A nanobody against a bacterial DUF4242 domain-containing protein

The target was a bacterial DUF4242 domain-containing protein, or possibly one domain of it: MPTYVIEREINGIGDSSAEQLKAISQSSCNVLNKFGSDIKWNHSYVTGDKIYCVYDAPSEELIREHARQGGFPANSISKVASIISPATAE

The binder began as this nanobody of 118 residues: EVQLVESGGGVVQPGGSLRLSCAASGFKYEPITLAWYRQAAGIERELIASIFPGNIKFYVDSVKGRFTISRDNSENTMYLQMNSLRAEDTGLYYCARSEGESPDGFYWGQGTLVTVSS

Backbone model:
Amino acid sequence: MPTYVIEREINGIGDSSAEQLKAISQSSCNVLNKFGSDIKWNHSYVTGDKIYCVYDAPSEELIREHARQGGFPANSISKVASIISPATAE
Amino acid sequence: EVQLVESGGGVVQPGGSLRLSCAASGFKYEPITLAWYRQAAGIERELIASIFPGNIKFYVDSVKGRFTISRDNSENTMYLQMNSLRAEDTGLYYCARSEGESPDGFYWGQGTLVTVSS
Repeated sequence: MPTYVIEREINGIGDSSAEQLKAISQSSCNVLNKFGSDIKWNHSYVTGDKIYCVYDAPSEELIREHARQGGFPANSISKVASIISPATAE
Repeated sequence: EVQLVESGGGVVQPGGSLRLSCAASGFKYEPITLAWYRQAAGIERELIASIFPGNIKFYVDSVKGRFTISRDNSENTMYLQMNSLRAEDTGLYYCARSEGESPDGFYWGQGTLVTVSS
């Protein structure tokens, strides 16, 4: 199943408290339950005004539908071609 | 039974203001994401603003600085304050709850019409 990086522009998200992030994560999990095993949230990187979400899904269309059902922006959706790290140099 | 009822739409001049309300029953707003969508003639509904749990808010670029989403959990009501209205803001405004049971994945209200004209 392909991996995607979704960019979500949410002003001030990086200043959110741990309690606020927990609450939004719970809401995200509730939305994901409606998709069953068709979509998997791996993790997200929260920066100042943007979240980078890493999802496994069968298509970009399903990721856009998930965003639409959750009321989340999906400003950019990029299919991951490969993952590299220091281990790749070995 | 989940129900969402929009109100507060009307006819205003450019530069005017309106406040939309979304009264909810059958659920509490806290721990769920609520949103406002807009549908102009000939266009599918588009997301314009969301309020996430923890009072984290999102706006599309076309409404940033002009619209403010908020909610009052004690009244089970969400609001959209619309200032500096423009002709392109004309449309049918829907409140929505994520995690809907319908085929499109939302619970929707009936919509409230906003017309911005001279």

Residues are numbered sequentially along each chain, rather than by an antibody scheme. All structures and binding outcomes here came from computation, and none was measured.

Let us look at the site. It combined a helical face of the target, including Q20, A23, I24 and S27, with the region around I10 and a stretch running from helical R68 into the loop of G71, F72 and P73.

The binder's CDR2 lay across these parts. Its F52 rested against target I10, I24, G71 and F72, its F58 met target P73, and its S50 hydrogen-bonded to the backbone of target G71. From the framework, Y37 bonded to the backbone of target R68 and L47 leaned on target G71. T33 in CDR1 bonded to target S27, while CDR3 reached target N30 and R68 through G70.

A script chose the swaps, all in the binder. Each design was built from, and compared with, the best one so far, which we will call the parent sequence.

1. The first design swapped F to R at position 58 in CDR2 and E to W at position 101 in CDR3, and it ranked far worse. F58 had rested on target P73, whereas E101 had no lasting partner. The variant could not be placed reliably on the target. Losing the ring against proline was a plausible cause, but the two swaps were not separated.

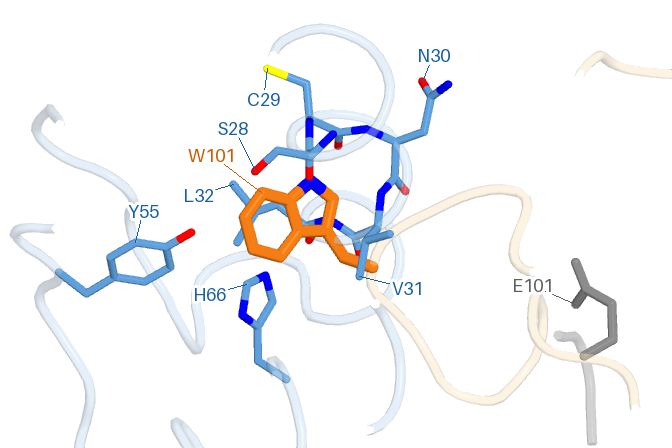
E to W at position 101, laid onto the parent's pose near target C29, N30, V31 and H66, with the old side chain gray, the new one orange and target residues blue. The close-ups each come from a single predicted structure, whose polar contacts are dashed; some don't hold up in repeat predictions, and the text doesn't count them.

2. Swapping D to W at position 104 in CDR3 was predicted to diminish binding. The aspartate had only grazed target E65 and Q69. With tryptophan the binder's position became uncertain, so there were no new contacts to explain the result. The starting sequence remained the parent.

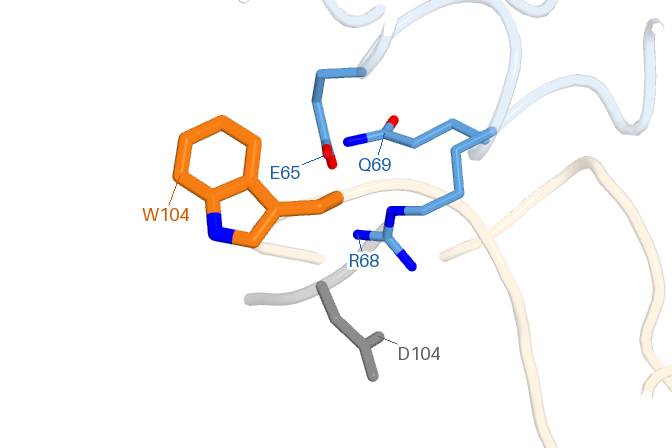
D to W at position 104, laid onto the parent's pose beside target E65, R68 and Q69.

3. Next came I to V at position 32 in CDR1 and I to A at position 56 in CDR2. Computed binding went up, and both swaps entered the parent sequence. Position 32 gave up a faint contact with target S27. I56 had touched target I13, Q20 and I24, and alanine kept only I13.

The whole binder also shifted. Its K57 gained a backbone-to-backbone hydrogen bond with target N11, and its P53 left target S27 for Q20 and I24. Binder T33 lost its bond to target S27, and binder F52 its contact with target G71. Smaller side chains may have let CDR2 settle differently, though neither swap could take the credit alone.

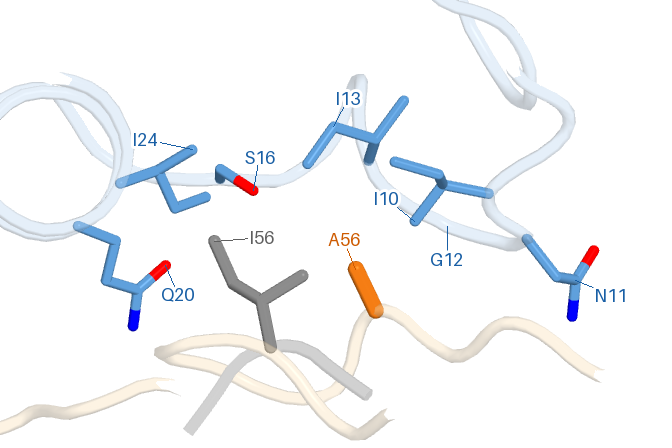
I to A at position 56, with target N11, I13, Q20 and I24.

4. With S to G at position 102 in CDR3, computed binding was essentially unchanged, and the swap was not kept. The backbone of S102 had hydrogen-bonded to target K34. Glycine made no persistent contact, and binder F106 also came away from target G71. Apparently neither interaction was essential.

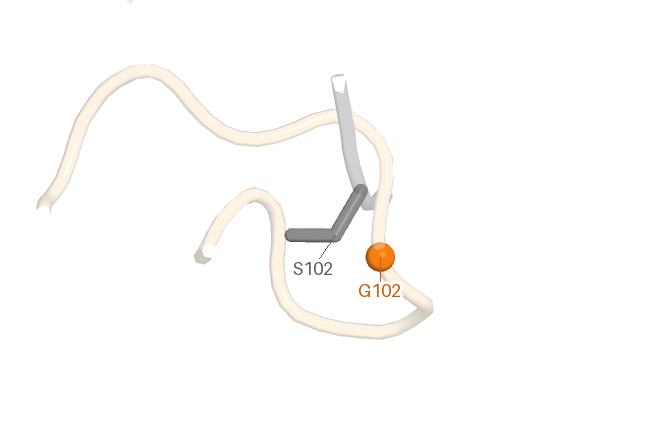
S to G at position 102, with no target residue near enough to be drawn.

5. The swap of G to H at position 54 in CDR2 had a strongly negative predicted effect. Glycine had just brushed target Q20, and the histidine variant found no dependable placement. Glycine takes little room and allows backbone angles that other residues resist, and either property might have mattered here.

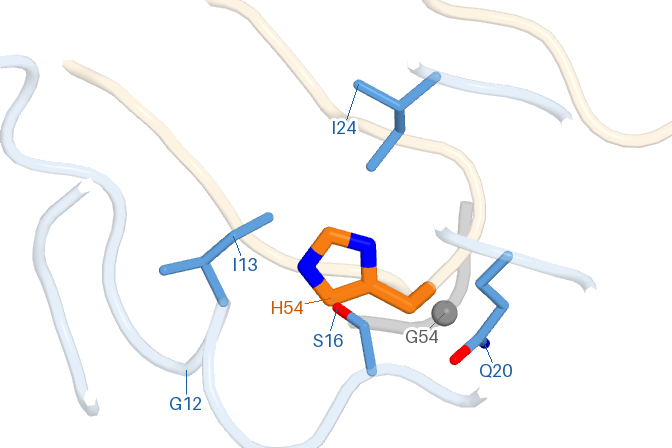
G to H at position 54, near target I13, S16, Q20 and I24.

6. After F to I at position 58 in CDR2, the modelled interface deteriorated sharply. The ring had lain against target P73, but with isoleucine the complex was no longer well defined. Both side chains are hydrophobic, so that property alone seemed insufficient. A flat aromatic face can stack on proline in a way that a branched chain cannot.

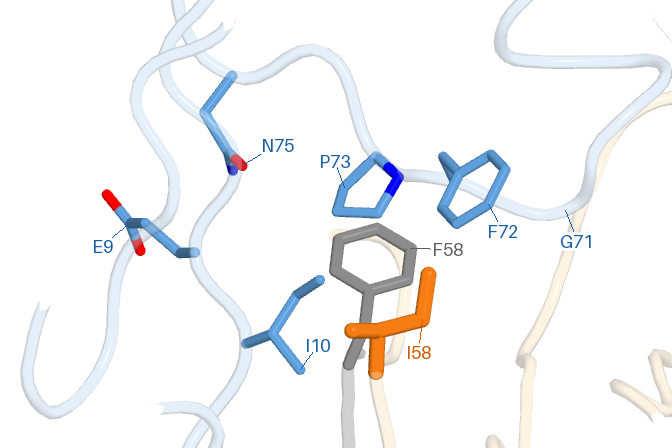
F to I at position 58, with target E9, I10, P73 and N75.

7. This design combined K to L at position 57 in CDR2 with E to V at position 99 in CDR3, and it ranked about level with the parent sequence. L57 preserved the bond to target N11, as one might expect of a bond between backbones. E99 had skimmed target A23, Q26, S27 and N30, whereas valine settled against N30 and V31. Binder F106 lost touch with target G71. The rearrangement brought no net gain, and neither swap was retained.

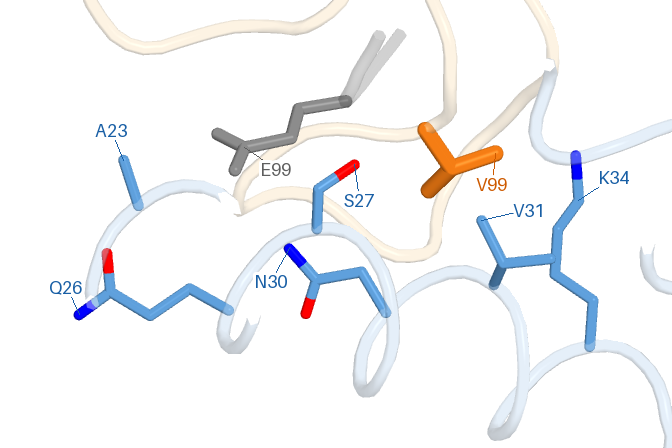
E to V at position 99, beside target S27, N30, V31 and K34.

8. Within CDR2, F to R at position 52 was paired with G to R at position 54. Computed binding went down steeply. F52 had covered target I10, I24 and F72, while G54 had sat at the edge of target Q20. No trustworthy arrangement emerged for the variant. A charged side chain would probably suit that hydrophobic patch poorly, but replacing the glycine could also have explained the fall.

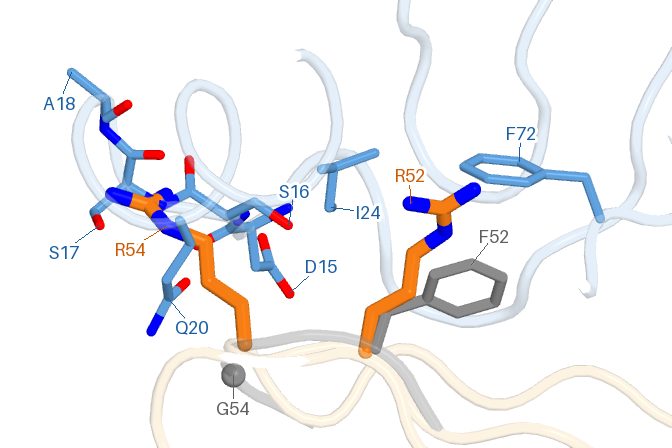
F to R at position 52 and G to R at position 54, laid onto the parent's pose near target S16, Q20, I24 and F72.

9. Then came F to G at position 52 in CDR2, with D to E at position 104 and G to A at position 105 in CDR3. The design ranked far worse. D104 had lightly touched target K34 and Q69, and G105 only K34, while the new contacts could not be established. Stripping the ring from target I10, I24 and F72 was the likeliest cause, although that swap was never tested alone.

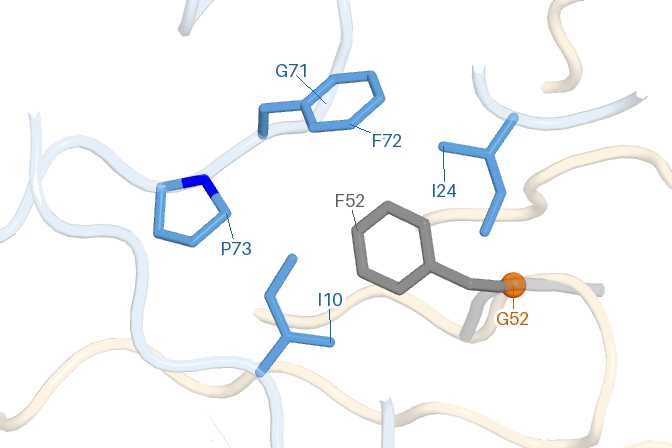
F to G at position 52, laid onto the parent's pose by target I10, I24 and F72.

10. Swapping T to I at position 33 in CDR1 was predicted to boost binding. Recall that this threonine had lost its hydrogen bond when the binder shifted, leaving it without a regular partner. Isoleucine reached target S27 and F72. Exchanging a hydroxyl for more hydrocarbon probably extended the hydrophobic cover over F72, and I33 joined the parent sequence.

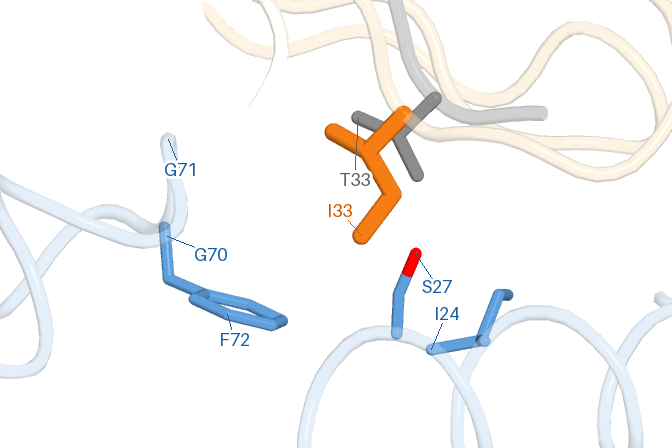
T to I at position 33, with target I24, S27 and F72.

11. With G to S at position 54 in CDR2, computed binding dropped a long way. Where glycine had only approached target Q20, serine lay against Q20 and S16 and hydrogen-bonded to the latter. These added contacts did not explain the loss. Since even a small replacement fared badly, the loop may have depended on a backbone shape favored by glycine.

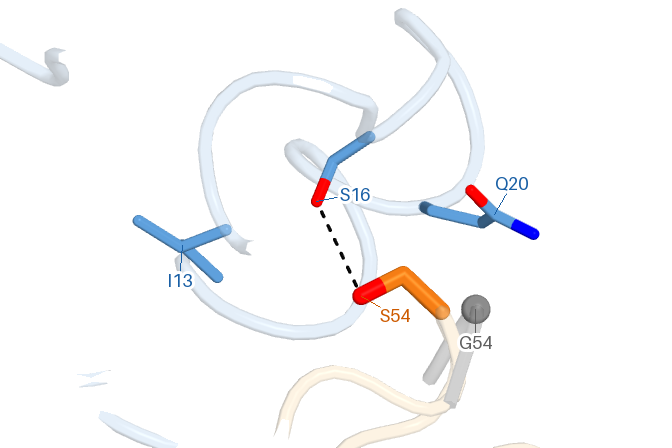
G to S at position 54, beside target I13, S16 and Q20.

12. This design carried I to Y at position 33 in CDR1, plus S to H at position 98 and G to W at position 100 in CDR3. The modelled interface deteriorated greatly. Y33 kept target F72, left S27, and met G70 and G71, bonding to the G70 backbone. Position 98 moved from target G70 to a hydrogen bond with S27. Position 100 traded its backbone bond to target K34 for contact with Q26. The combined bulk may have strained the loops, but no single swap could be blamed.

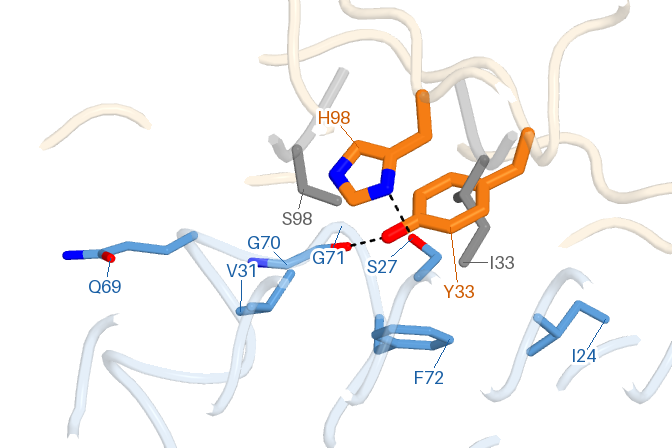
I to Y at position 33 and S to H at position 98, with target S27, G70, G71 and F72.

13. Here F to R at position 58 in CDR2 appeared alone, and the predicted effect was strongly negative. The ring on target P73 was gone, and the binder had no convincing placement. On this parent, then, arginine did the damage without the tryptophan that accompanied it in the first design.

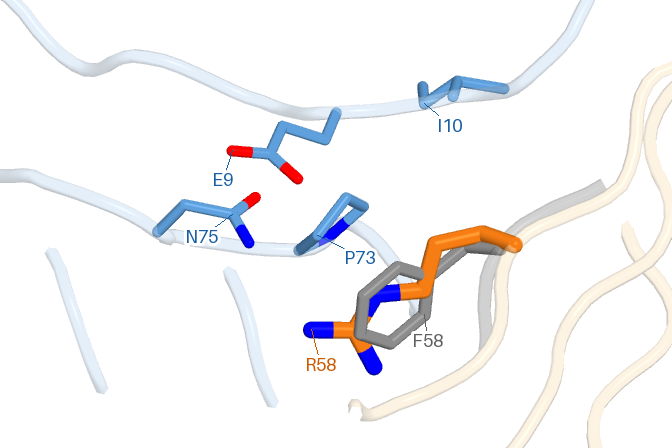
F to R at position 58, near target E9, I10, P73 and N75.

14. In CDR2, A to G at position 56 and K to T at position 57 came with S to Q at position 98 in CDR3. Together they ranked worse. Position 56 lost target I13 and only skirted I10 and N11, while T57 kept the backbone bond to target N11. Q98 left target G70 and bonded to S27. Elsewhere, the backbone of binder D104 bonded to target K34, and binder F106 regained target G71. Losing the alanine methyl may have outweighed these gains, though its effect was not isolated.

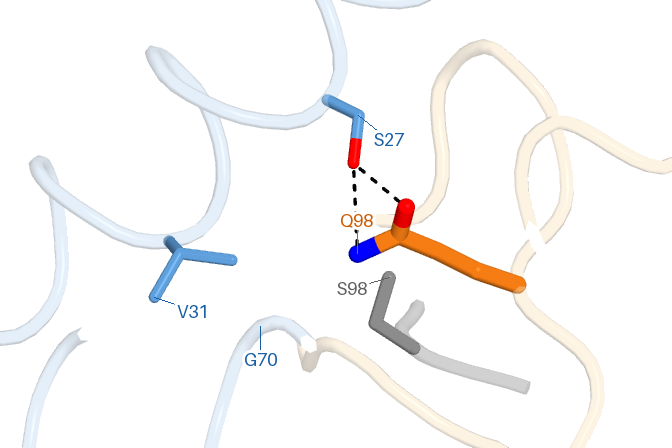
S to Q at position 98, with the old binder laid onto the new pose beside target S27, V31 and G70.

15. In CDR2, P to V at position 53 and F to Y at position 58 came with E to P at position 101 in CDR3. Computed binding went up substantially, and all three were carried forward. V53 kept target Q20 and I24 but released A23. Y58 preserved a ring on target P73, and P101 grazed target Q26, where glutamate had made no stable contact.

In addition, binder A56 reached target G12, and the backbones of binder G100 and S102 bonded to target N30. Proline may have steadied CDR3 while valine let CDR2 adjust, but the gain belonged to the set.

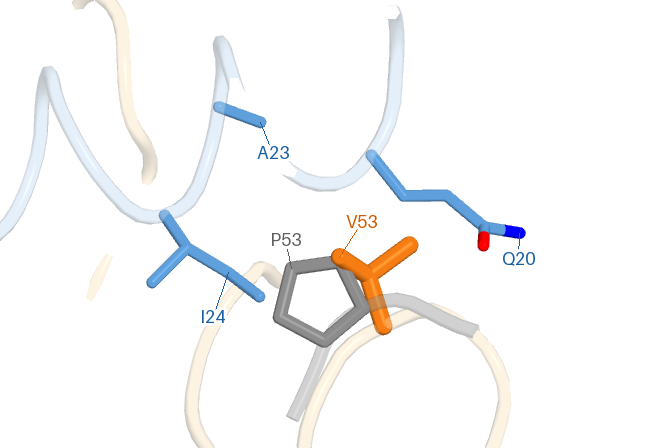
P to V at position 53, with target Q20, A23 and I24.

16. Swapping Y to T at position 58 in CDR2 and P to S at position 103 in CDR3 was predicted to diminish binding, so the parent sequence stood. T58 still met target P73, added I10 and bonded to the backbone of E9. Position 103 turned a glancing contact with target N30 into a backbone hydrogen bond, and the backbone of binder R45 bonded to target R68. However, binder G100 and S102 lost their bonds to target N30, and binder A56 lost target G12. Those losses, or the missing ring, could have accounted for the decline.

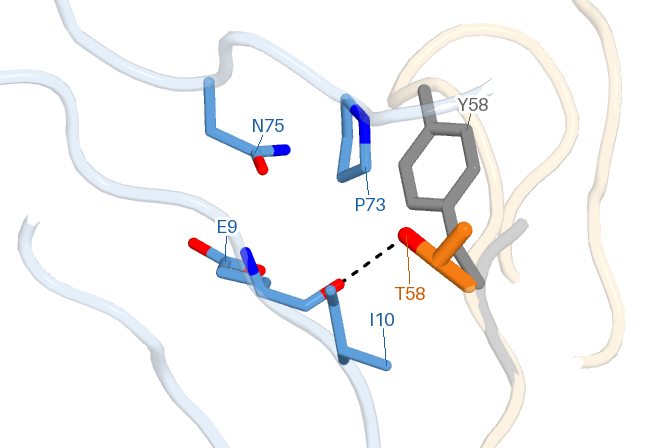
Y to T at position 58, beside target E9, I10, P73 and N75.

The best overall was design 15: EVQLVESGGGVVQPGGSLRLSCAASGFKYEPVILAWYRQAAGIERELIASIFVGNAKYYVDSVKGRFTISRDNSENTMYLQMNSLRAEDTGLYYCARSEGPSPDGFYWGQGTLVTVSS

It differed from the start by V32, I33, V53, A56, Y58 and P101. It ranked far better than the starting sequence, and its interface was predicted with confidence.

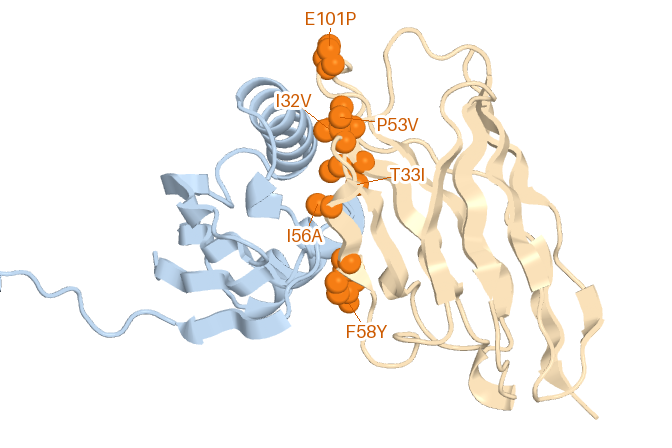
The whole final complex, with the target pale blue, the binder pale orange and the side chains that differ from the start as orange spheres.

So what did this target want from a binder? The predictions favored hydrophobic cover at the center: F52 over target I10, I24 and F72, with isoleucine at position 33 also on F72. They favored an aromatic ring, F or Y, at position 58 against target P73, and glycine at position 54. Compact side chains surrounded these in the best design, with V32 and V53 on the target helix around I24 and A56 on target G12 and I13, although each arrived with other swaps.

Hydrogen bonds, many involving backbone, completed the modelled interface. Binder Y37 bonded to target R68 and G71, binder S50 to target G71, binder K57 to target N11, binder S98 to target S27, and binder G100 and S102 to target N30. Framework K64 formed a salt bridge with target E9.

The predictions argued against replacing binder G54, removing the ring at position 58 or putting tryptophan at position 104. On the weaker evidence of combined swaps, they also disfavored losing F52 or enlarging S98. Several designs gained hydrogen bonds and still ranked worse, so a new bond alone was a poor guide to predicted binding.